# Interface replacements in a minibinder against a DUF2513 protein

The target was a DUF2513 domain-containing protein from Acidobacteriota.

Target sequence: MDVYHKILARIYKDSAGQETVRVDFGEILKQEGFFPSIEQIASHMIKEGWITDSDRVHHVQITHWGIAEAKKAAKGVPDSSKAIEKDCNALVSRAKEITVMSEEFAGAPSKKKLNEIEKSISEIGKVIGRLSDNVN

Starting binder sequence: SEFERVLERVIDFFSEVLGLDREFAEKFLREHFSTSFSLRLVLRFLRENEGHLKRFSDSYLKNHSGESEEDQVKIIVEVAVKNFRKDLRDNN

Co-folded model of the target and the binder:
């Protein structure tokens, strides 16, 4: 578990999963030994969309997306290096399929063929989403 | 074109709902999207997550007013896109 997810888990616990609770982010970082990096860590977590600034100095509030992320981390995420390799292979395979499907659609357009392309693109979106999480 | 028509509706969300500069929103959206299909998917996500995005955007603008308008829009668009991609992964 990296530093950001470690801190997010503390924020989730202290907020009791409630977006309206002000959490003492500064105190969490002091206890975990990361207070000198408070600006860098806060910036990263805000740019993920996990937290927002609060009206108190060094306080934050967890977002809907931060809650979801903390819950996923608690369930134990698979080894990311193996997941990246699998997802890269799936991406290549899906790209080849979409090339063929697009050629067939262009030759004889139909809503059924378009629906199949849309489903395949949705699957690529899932793969890209996982890669984005693991490569970052 | 169809791409441009759908892109305009996504820009409208960032400008009309979130109150962000249209030119900066367009700039960063074009960096992330190249097909009308992906734009339709993100437009659905934006509409379904309007409240969450509005709260995030309002908080960011209020607490990061020292950053340039361009940088503020960039971050808000990036947060929206990042969470759209996570939503695609998790909902299916």
């Amino acid at each position: 578990m990296d530093v950001y997810h470690k801190i997010l888990a503390r924020i989730y616990k202290d907020s009791a999963g409630q977006e309206t609770v002000r959490v003492d982010f500064g105190e969490i970082l002091k206890q975990e030994g990361f207070f000198p990096s408070i600006e860098q860590i806060a910036s990263h977590m805000i740019k993920e969309g996990w937290i927002t600034d609060s009206d108190r100095v060094h306080h934050v509030q967890i977002t809907h997306w931060g809650i979801a992320e903390a819950k996923k981390a608690a369930k134990g995420v698979p080894d990311s290096s193996k997941a990246i390799e699998k997802d890269c292979n799936a991406l290549v395979s899906r790209a080849k399929e979409i090339t063929v499907m697009s050629e067939e659609f262009a030759g004889a357009p139909s809503k059924k063929k378009l629906n199949e392309i849309e489903k395949s693109i949705s699957e690529i979106g899932k793969v890209i989403g996982r890669l984005s999480d693991n490569v970052n | 074109s169809e791409f441009e028509r759908v892109l305009e509706r996504v820009i409208d969300f960032f400008s009309e709902v979130l109150g962000l500069d249209r030119e900066f929103a367009e700039k960063f959206l074009r960096e992330h999207f190249s097909t009308s299909f992906s734009l339709r998917l993100v437009l659905r996500f934006l509409r379904e997550n309007e409240g969450h995005l509005k709260r995030f955007s309002d908080s960011y603008l209020k607490n990061h007013s020292g950053e340039s308008e361009e940088d503020q829009v960039k971050i808000i668009v990036e947060v929206a896109v990042k969470n759209f991609r996570k939503d695609l992964r998790d909902n299916n």

All structures and binding effects described here were inferred by computation, not observed in experiments.

## The surface around target Ile46 and Trp65

The first mutant carried valine in place of binder Phe56, which lay against target Ile46, Gly49 and Thr52, and asparagine in place of Arg85, which grazed target Gly129. It ranked far worse than the starting design, which remained the reference, the best design so far. No reliable binding pose emerged, perhaps because valine could not cover the surface beneath the ring.

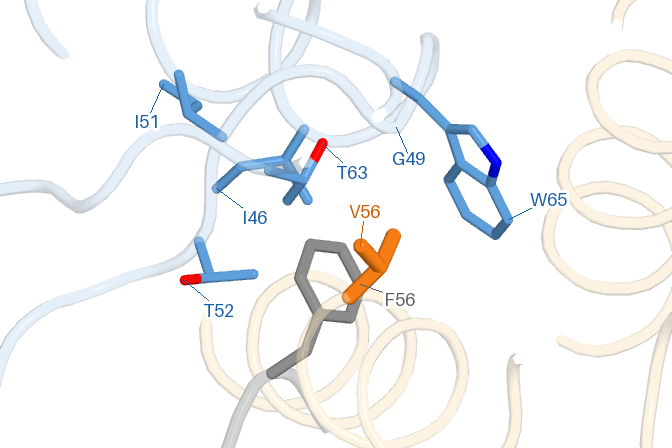
Valine in place of binder Phe56, with the old side chain gray, the new one orange, and target residues including Ile46, Gly49 and Thr52 blue. Throughout, dashed lines are the polar contacts of just the one model drawn; only those that persist from model to model count as bonds in the text.

The second mutant had valine in place of binder Phe37, glutamate in place of His52, alanine in place of Val79 and asparagine in place of Lys82. Phe37 had brushed target Ile121 and Ser122, His52 had rested on target His64 and Trp65, Val79 had met target Lys47 and Gly49, and Lys82 had formed a salt bridge with target Glu48. The combination ranked far worse and was dropped. It could not be placed with confidence, and lost packing or lost charge pairing could have been responsible.

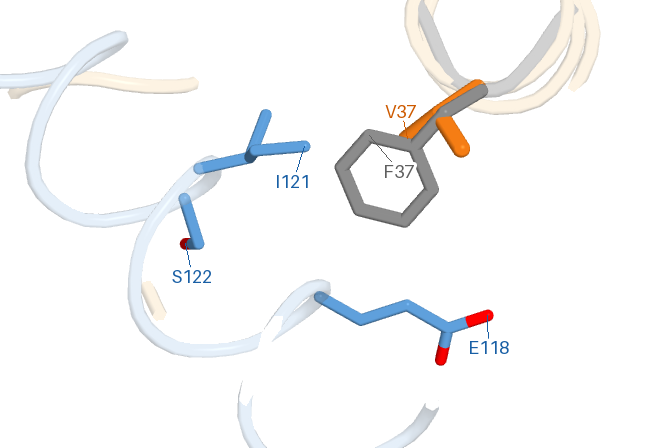
Valine in place of binder Phe37, overlaid on the reference pose near target Glu118, Ile121 and Ser122.

Next, the binder received tyrosine in place of Phe45, asparagine in place of Arg55, phenylalanine in place of His64 and lysine in place of Arg89. The original residues had, respectively, contacted target Trp65, skimmed target Glu19, hydrogen-bonded to target Asp53, and lain on target Arg130 near target Lys72. This mutant ranked far worse and was discarded. Its pose was uncertain, and phenylalanine's inability to keep the hydrogen bond was only one possible cause.

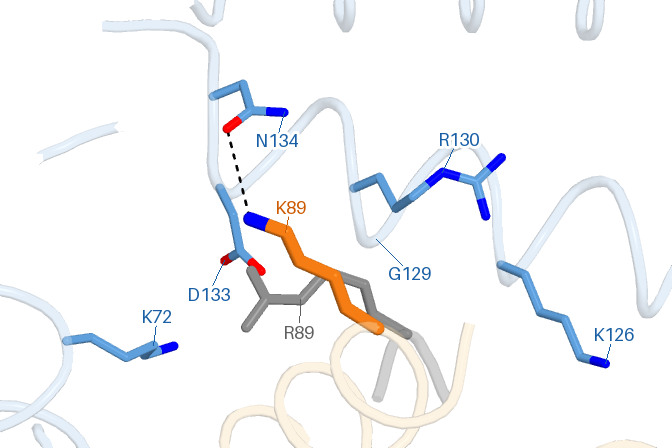
Lysine in place of binder Arg89, near target Lys72, Arg130 and Asp133.

Tryptophan in place of Phe56 and lysine in place of Tyr60 altered the binder aromatics that shared target Ile46. The pair ranked far worse, leaving the reference unchanged. No convincing complex was predicted. A bulkier ring may have crowded this patch, or a charged side chain may have suited its nonpolar surface poorly.

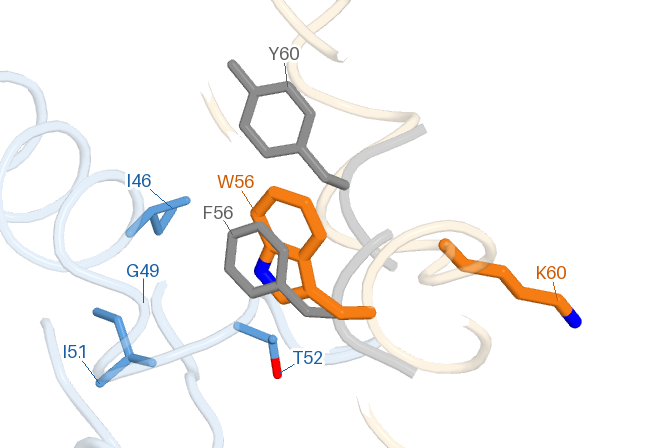
Tryptophan in place of binder Phe56 and lysine in place of Tyr60, overlaid on the reference pose by target Ile46, Gly49 and Thr52.

## Binder helix 4 and target Glu48 and Lys72

Serine in place of binder Thr35, a loop residue without a steady contact, accompanied phenylalanine in place of Arg89, which sat by target Lys72 and Arg130. The mutant ranked better and became the reference. Phe89 settled against target Ile84, and binder Asn49 and His52 gained hydrogen bonds to target His64. Removing a positive charge from positive surroundings plausibly helped, although that replacement was not tested alone.

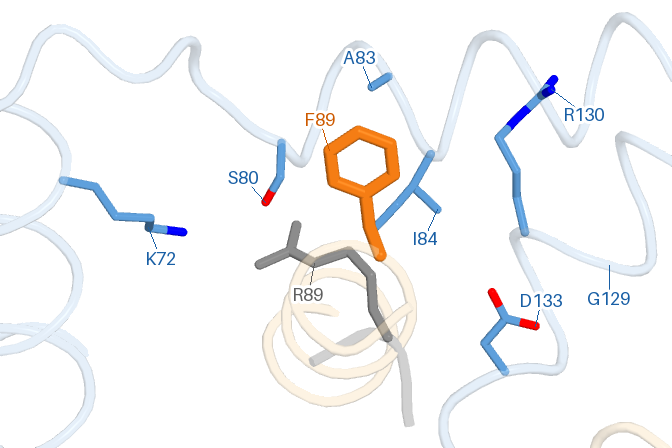
Phenylalanine in place of binder Arg89, among target Lys72, Ile84 and Arg130.

The following mutant combined leucine in place of binder Glu2, leucine in place of Phe37, asparagine in place of Ser59 and glutamine in place of Asn83. The first two had no persistent partners. Ser59 touched target Thr52 and hydrogen-bonded to the backbone of target Asp53, while Asn83 touched target Trp65 and bonded to the backbone of target Glu48. It ranked better, and all four replacements were carried forward. Asn59 and Gln83 preserved those contacts, but binder Phe45, Asn49 and Arg55 lost their respective links to target Trp65, His64 and Glu19. The contacts did not explain the gain.

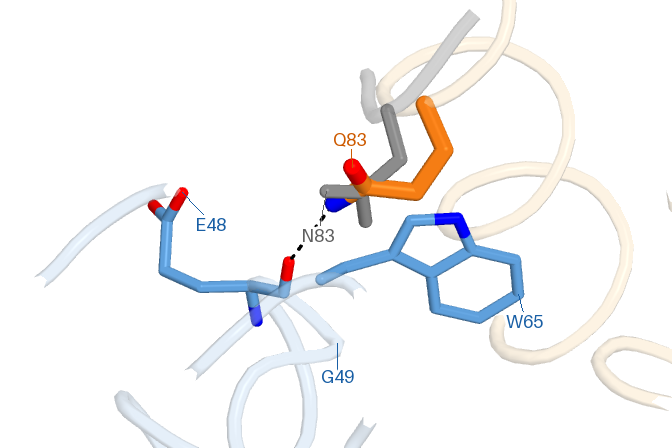
Glutamine in place of binder Asn83, beside target Glu48, Gly49 and Trp65.

Isoleucine in place of binder Gln83, the partner of target Glu48 and Trp65, was paired with glutamate in place of Asp90, which formed a salt bridge with target Lys72. The ranking was about the same, and neither was kept. Ile83 still met the tryptophan but lost the backbone hydrogen bond, while Glu90 kept the bridge but approached negatively charged target Glu69. In the shifted pose, binder Leu37 reached target Glu97 and Met101, and binder Arg40 paired with target Glu104, so gains may have offset losses.

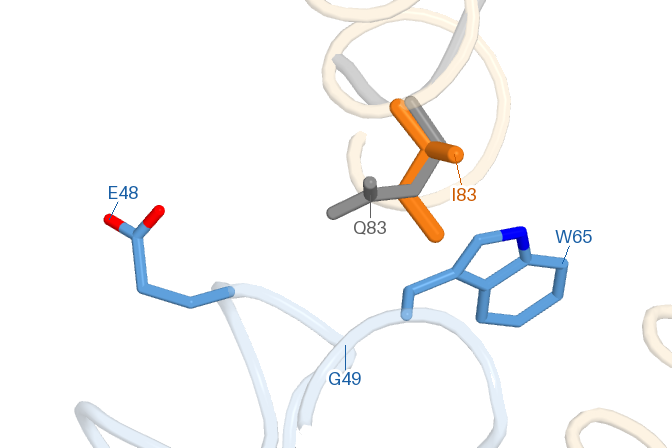
Isoleucine in place of binder Gln83 near target Glu48 and Trp65, with the old binder overlaid on the new pose.

## The end of binder helix 3 and target Ile46 to Asp53

Another mutant introduced asparagine in place of binder Tyr60, which covered target Ile46, and isoleucine in place of Asn92, which met target Lys126. It ranked far worse and was set aside. No dependable pose was found. Loss of aromatic packing seemed the likelier cause, though the terminal replacement could have contributed.

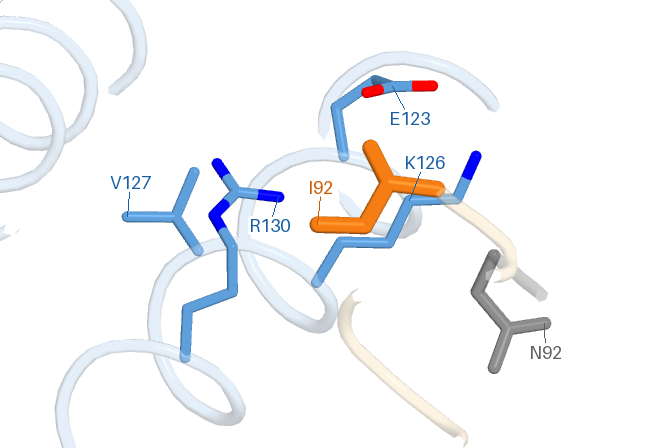
Isoleucine in place of binder Asn92, overlaid on the reference pose near target Lys126 and Arg130.

Lysine in place of binder Arg55, only marginally in contact with target Glu19, came with phenylalanine in place of Tyr60, over target Ile46. The result ranked worse and was not retained. The pose moved, with Lys55 forming a salt bridge to the glutamate and Phe60 staying on the isoleucine. The tyrosine hydroxyl may have mattered, but no contact revealed why.

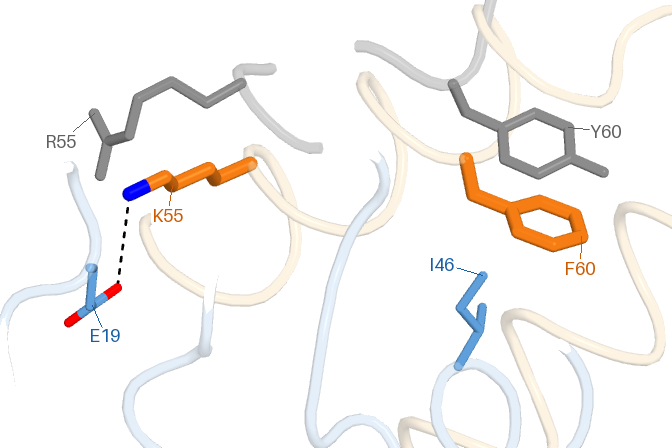
Phenylalanine in place of binder Tyr60 and lysine in place of Arg55, with target Ile46 and Glu19.

The binder then took phenylalanine in place of Leu53, aspartate in place of Asn59, arginine in place of His64 and arginine in place of Phe89. In the reference, Leu53 met target Trp65, Asn59 met target Thr52 and the Asp53 backbone, binder His64 bonded to that aspartate, and Phe89 now lay on target Arg130. This mutant ranked far worse and was dropped.

In the altered pose, Phe53 stayed on the tryptophan and Asp59 moved its hydrogen bond to the threonine. Binder Arg64 paired with target Glu39 and Asp53, and binder Arg55 and Asn63 gained polar contacts. However, Arg89 found no steady partner, and binder Asp90 lost target Lys72. Release of the end of helix 4, or a new negative charge near target Asp53, may have outweighed the gains.

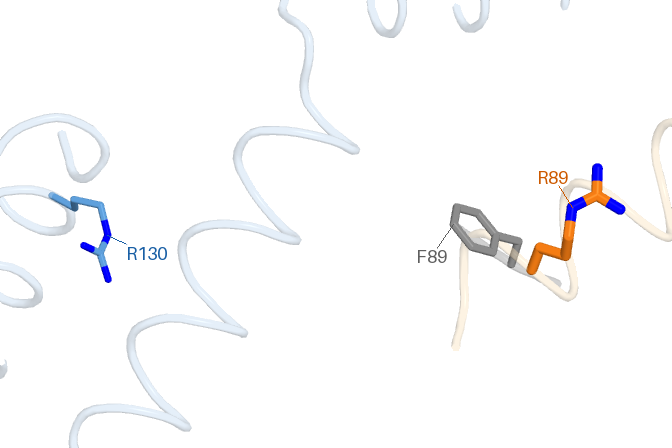
Arginine in place of binder Phe89, beside target Arg130.

Methionine in place of binder Asn63, which leaned on target Asp53, was tested with asparagine in place of Asp90, the charge partner of target Lys72. The pair ranked worse, so the reference stood. Met63 kept its contact as the pose changed, whereas Asn90 scarcely reached the lysine. Loss of the salt bridge was the simplest explanation.

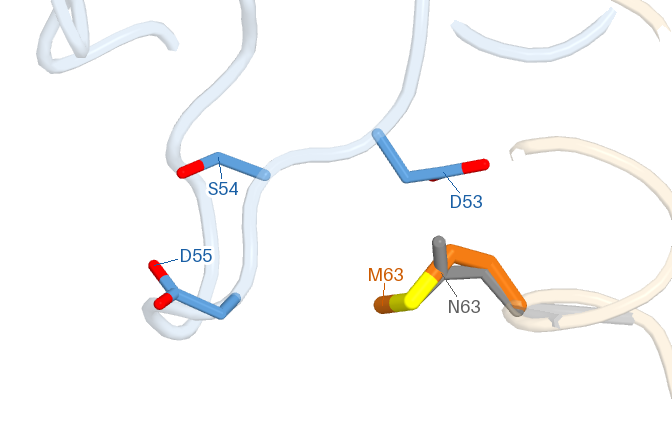
Methionine in place of binder Asn63 near target Asp53, Ser54 and Asp55, with the old binder overlaid on the new pose.

Arginine in place of binder Asn63 and proline in place of Lys82 changed residues facing target Asp53 and Glu48, respectively. The mutant ranked far worse and was discarded. Its placement was unresolved. Proline cannot form a salt bridge and tends to break helices, making it the stronger suspect.

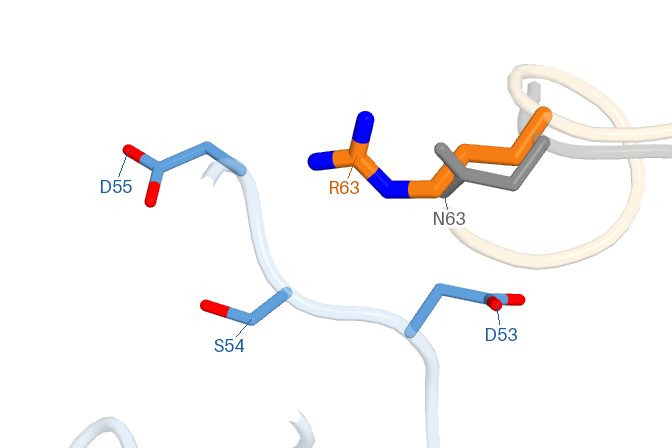
Arginine in place of binder Asn63, overlaid on the reference pose near target Asp53, Ser54 and Asp55.

## Target Trp65 and the flanking charges

The next mutant had serine in place of binder His52, phenylalanine in place of Leu53, leucine in place of Val79 and glutamine in place of Asn92. His52 had touched target His64 and shared target Trp65 with Leu53, Val79 had rested on target Lys47 and Gly49, and Asn92 on target Lys126. It ranked far worse and was not kept.

Ser52 hydrogen-bonded to target His64, and both it and Phe53 touched target Trp65. Leu79 kept target Gly49 but exchanged target Lys47 for the tryptophan, and Gln92 made no lasting contact. Extra bulk near the tryptophan may have caused the accompanying shift in pose, though no single replacement could be blamed.

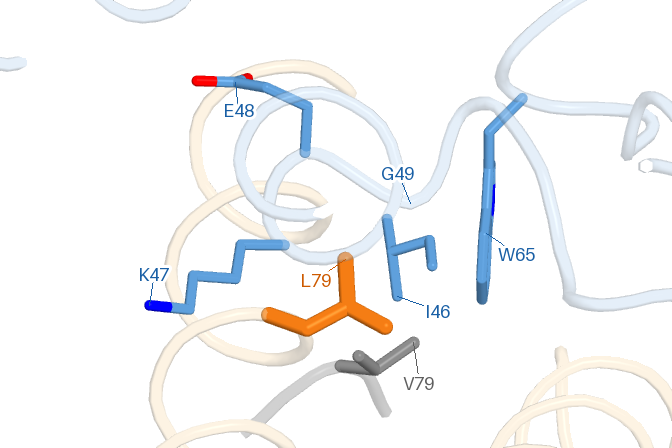
Leucine in place of binder Val79, near target Lys47, Gly49 and Trp65.

Tryptophan in place of binder His52, against target His64 and Trp65, was combined with glutamate in place of Asp90, opposite target Lys72. This ranked worse, and the reference held. Both new residues kept the old partners, so the contacts gave no clear reason. Because Glu90 had already appeared in a mutant of unchanged rank, suspicion fell tentatively on the larger ring.

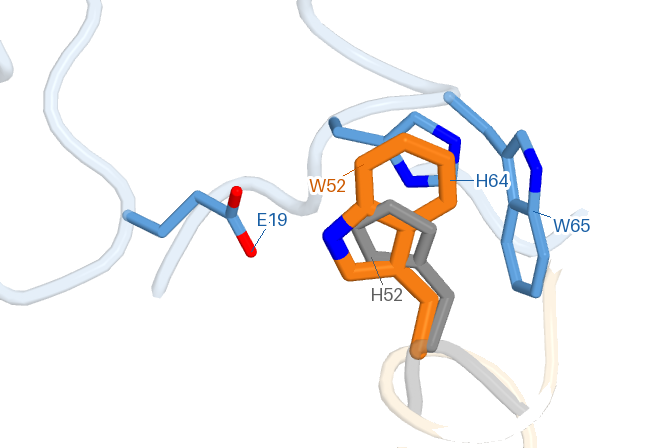
Tryptophan in place of binder His52 near target His64 and Trp65, with the old binder overlaid on the new pose.

Arginine was then put in place of both binder His64, which hydrogen-bonded to target Asp53, and binder Lys86, which paired with target Glu48 and Glu69 and bonded through its backbone to target Asp133. The mutant ranked better and took over as the reference. Arg64 formed a salt bridge with target Asp53, while Arg86 concentrated on target Glu48, engaging its side chain and backbone. Binder Lys82 lost its packing against that glutamate but gained a hydrogen bond to the backbone of target Lys47. Arginine's reach and multiple hydrogen-bond donors probably suited these acidic sites, although the two effects were not separated.

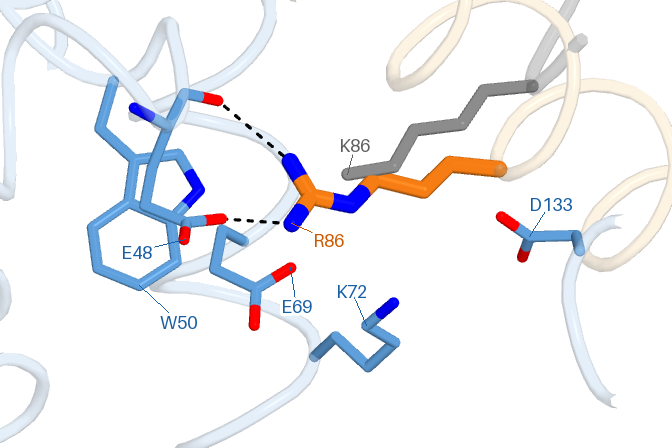
Arginine in place of binder Lys86, among target Glu48, Glu69 and Asp133.

Phenylalanine in place of binder Leu53, on target Trp65, was paired with lysine in place of Arg55, at the fringe of target Glu19. The mutant ranked about level with the reference and was not adopted. With the pose adjusted, Phe53 retained the tryptophan, Lys55 bridged to the glutamate, and binder Lys82 again lay against target Glu48. The added salt bridge may have offered little, as is common for charges exposed to water.

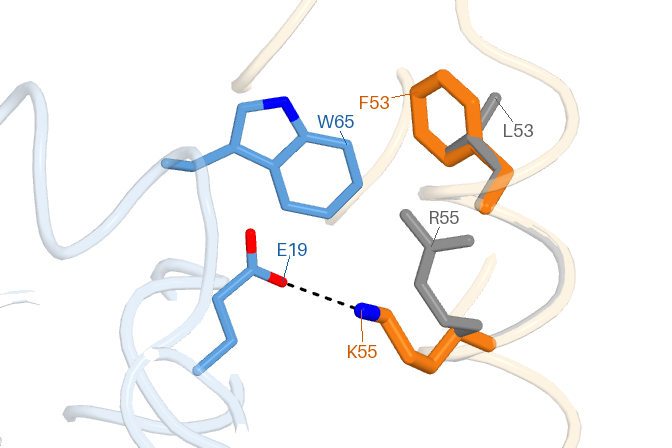
Phenylalanine in place of binder Leu53 and lysine in place of Arg55 near target Trp65 and Glu19, with the old binder overlaid on the new pose.

## The contact with target Lys47

Lysine in place of binder Arg47, which had no stable target contact, accompanied phenylalanine in place of binder Ile75, which rested on target Lys47. The pair ranked far worse and was dropped. Phe75 reached target Ile46 as well, binder Lys82 regained packing on target Glu48, and the pose shifted. Since the new lysine remained unengaged, the likelier explanation was that the ring displaced the binder.

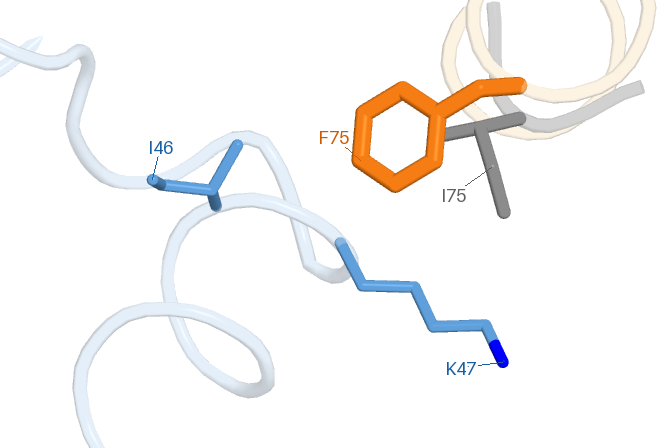
Phenylalanine in place of binder Ile75, beside target Ile46 and Lys47.

Alanine in place of binder Ser38, also without a steady partner, came with valine in place of Ile75, on target Lys47. The ranking was essentially unchanged, and the reference was retained. Ala38 stayed unengaged and Val75 kept the lysine contact despite a shift in pose, suggesting that a smaller branched side chain sufficed.

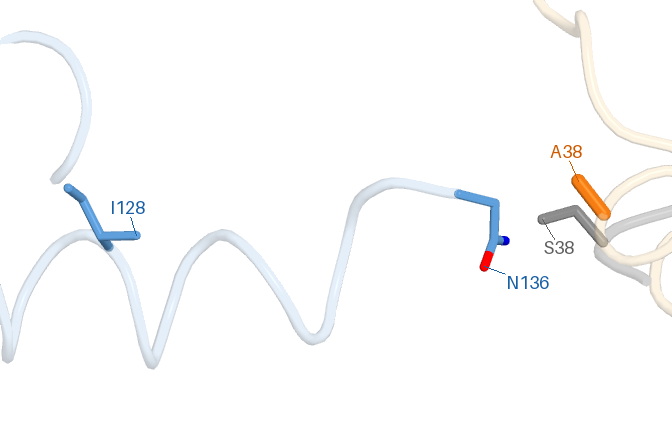
Alanine in place of binder Ser38, with target Ile128 and Asn136.

## The interface as a whole

The best design was the mutant that introduced binder Arg64 and Arg86, having inherited Leu2, Ser35, Leu37, Asn59, Gln83 and Phe89. It ranked far better than the start, and its interface was predicted with confidence.

Final binder sequence: SLFERVLERVIDFFSEVLGLDREFAEKFLREHFSSSLSLRLVLRFLRENEGHLKRFSDNYLKNRSGESEEDQVKIIVEVAVKQFRRDLFDNN

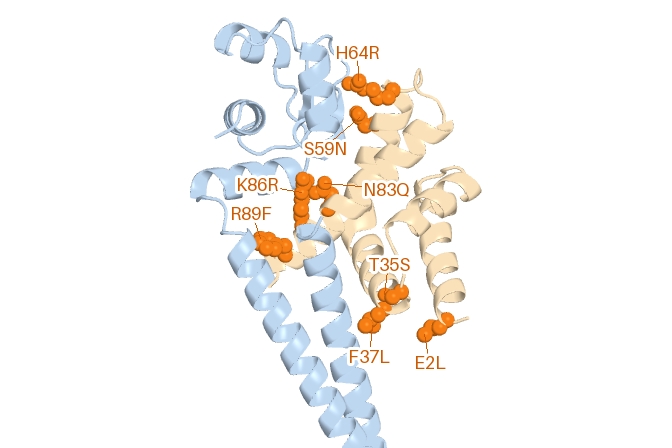
The final complex, with the target pale blue, the binder pale orange and side chains differing from the start as orange spheres.

The predictions favored a closely fitted center on binder helices 3 and 4. Phe56 and Tyr60 supplied aromatic cover for target Ile46, while His52, Leu53, Phe56 and Gln83 surrounded target Trp65. Compact branched residues at binder positions 75 and 79 lay along target Lys47. Valine at 75 and phenylalanine at 53 each appeared tolerable in one combination.

Around this center, they favored amides at binder positions 59 and 83 that bonded to the target backbone, together with complementary charges: Arg64 opposite target Asp53, Lys82 and Arg86 opposite target Glu48, and an acidic residue at 90 opposite target Lys72. At binder position 89, phenylalanine appeared preferable to a positive charge.

The changes to avoid, judging by these predictions, were departures from Phe56 or Tyr60, larger residues at 52, 75 or 79, loss of the charge at 90, and proline within helix 4. Added contacts alone did not assure a better rank. Because every mutant combined replacements, each positional preference remained an inference.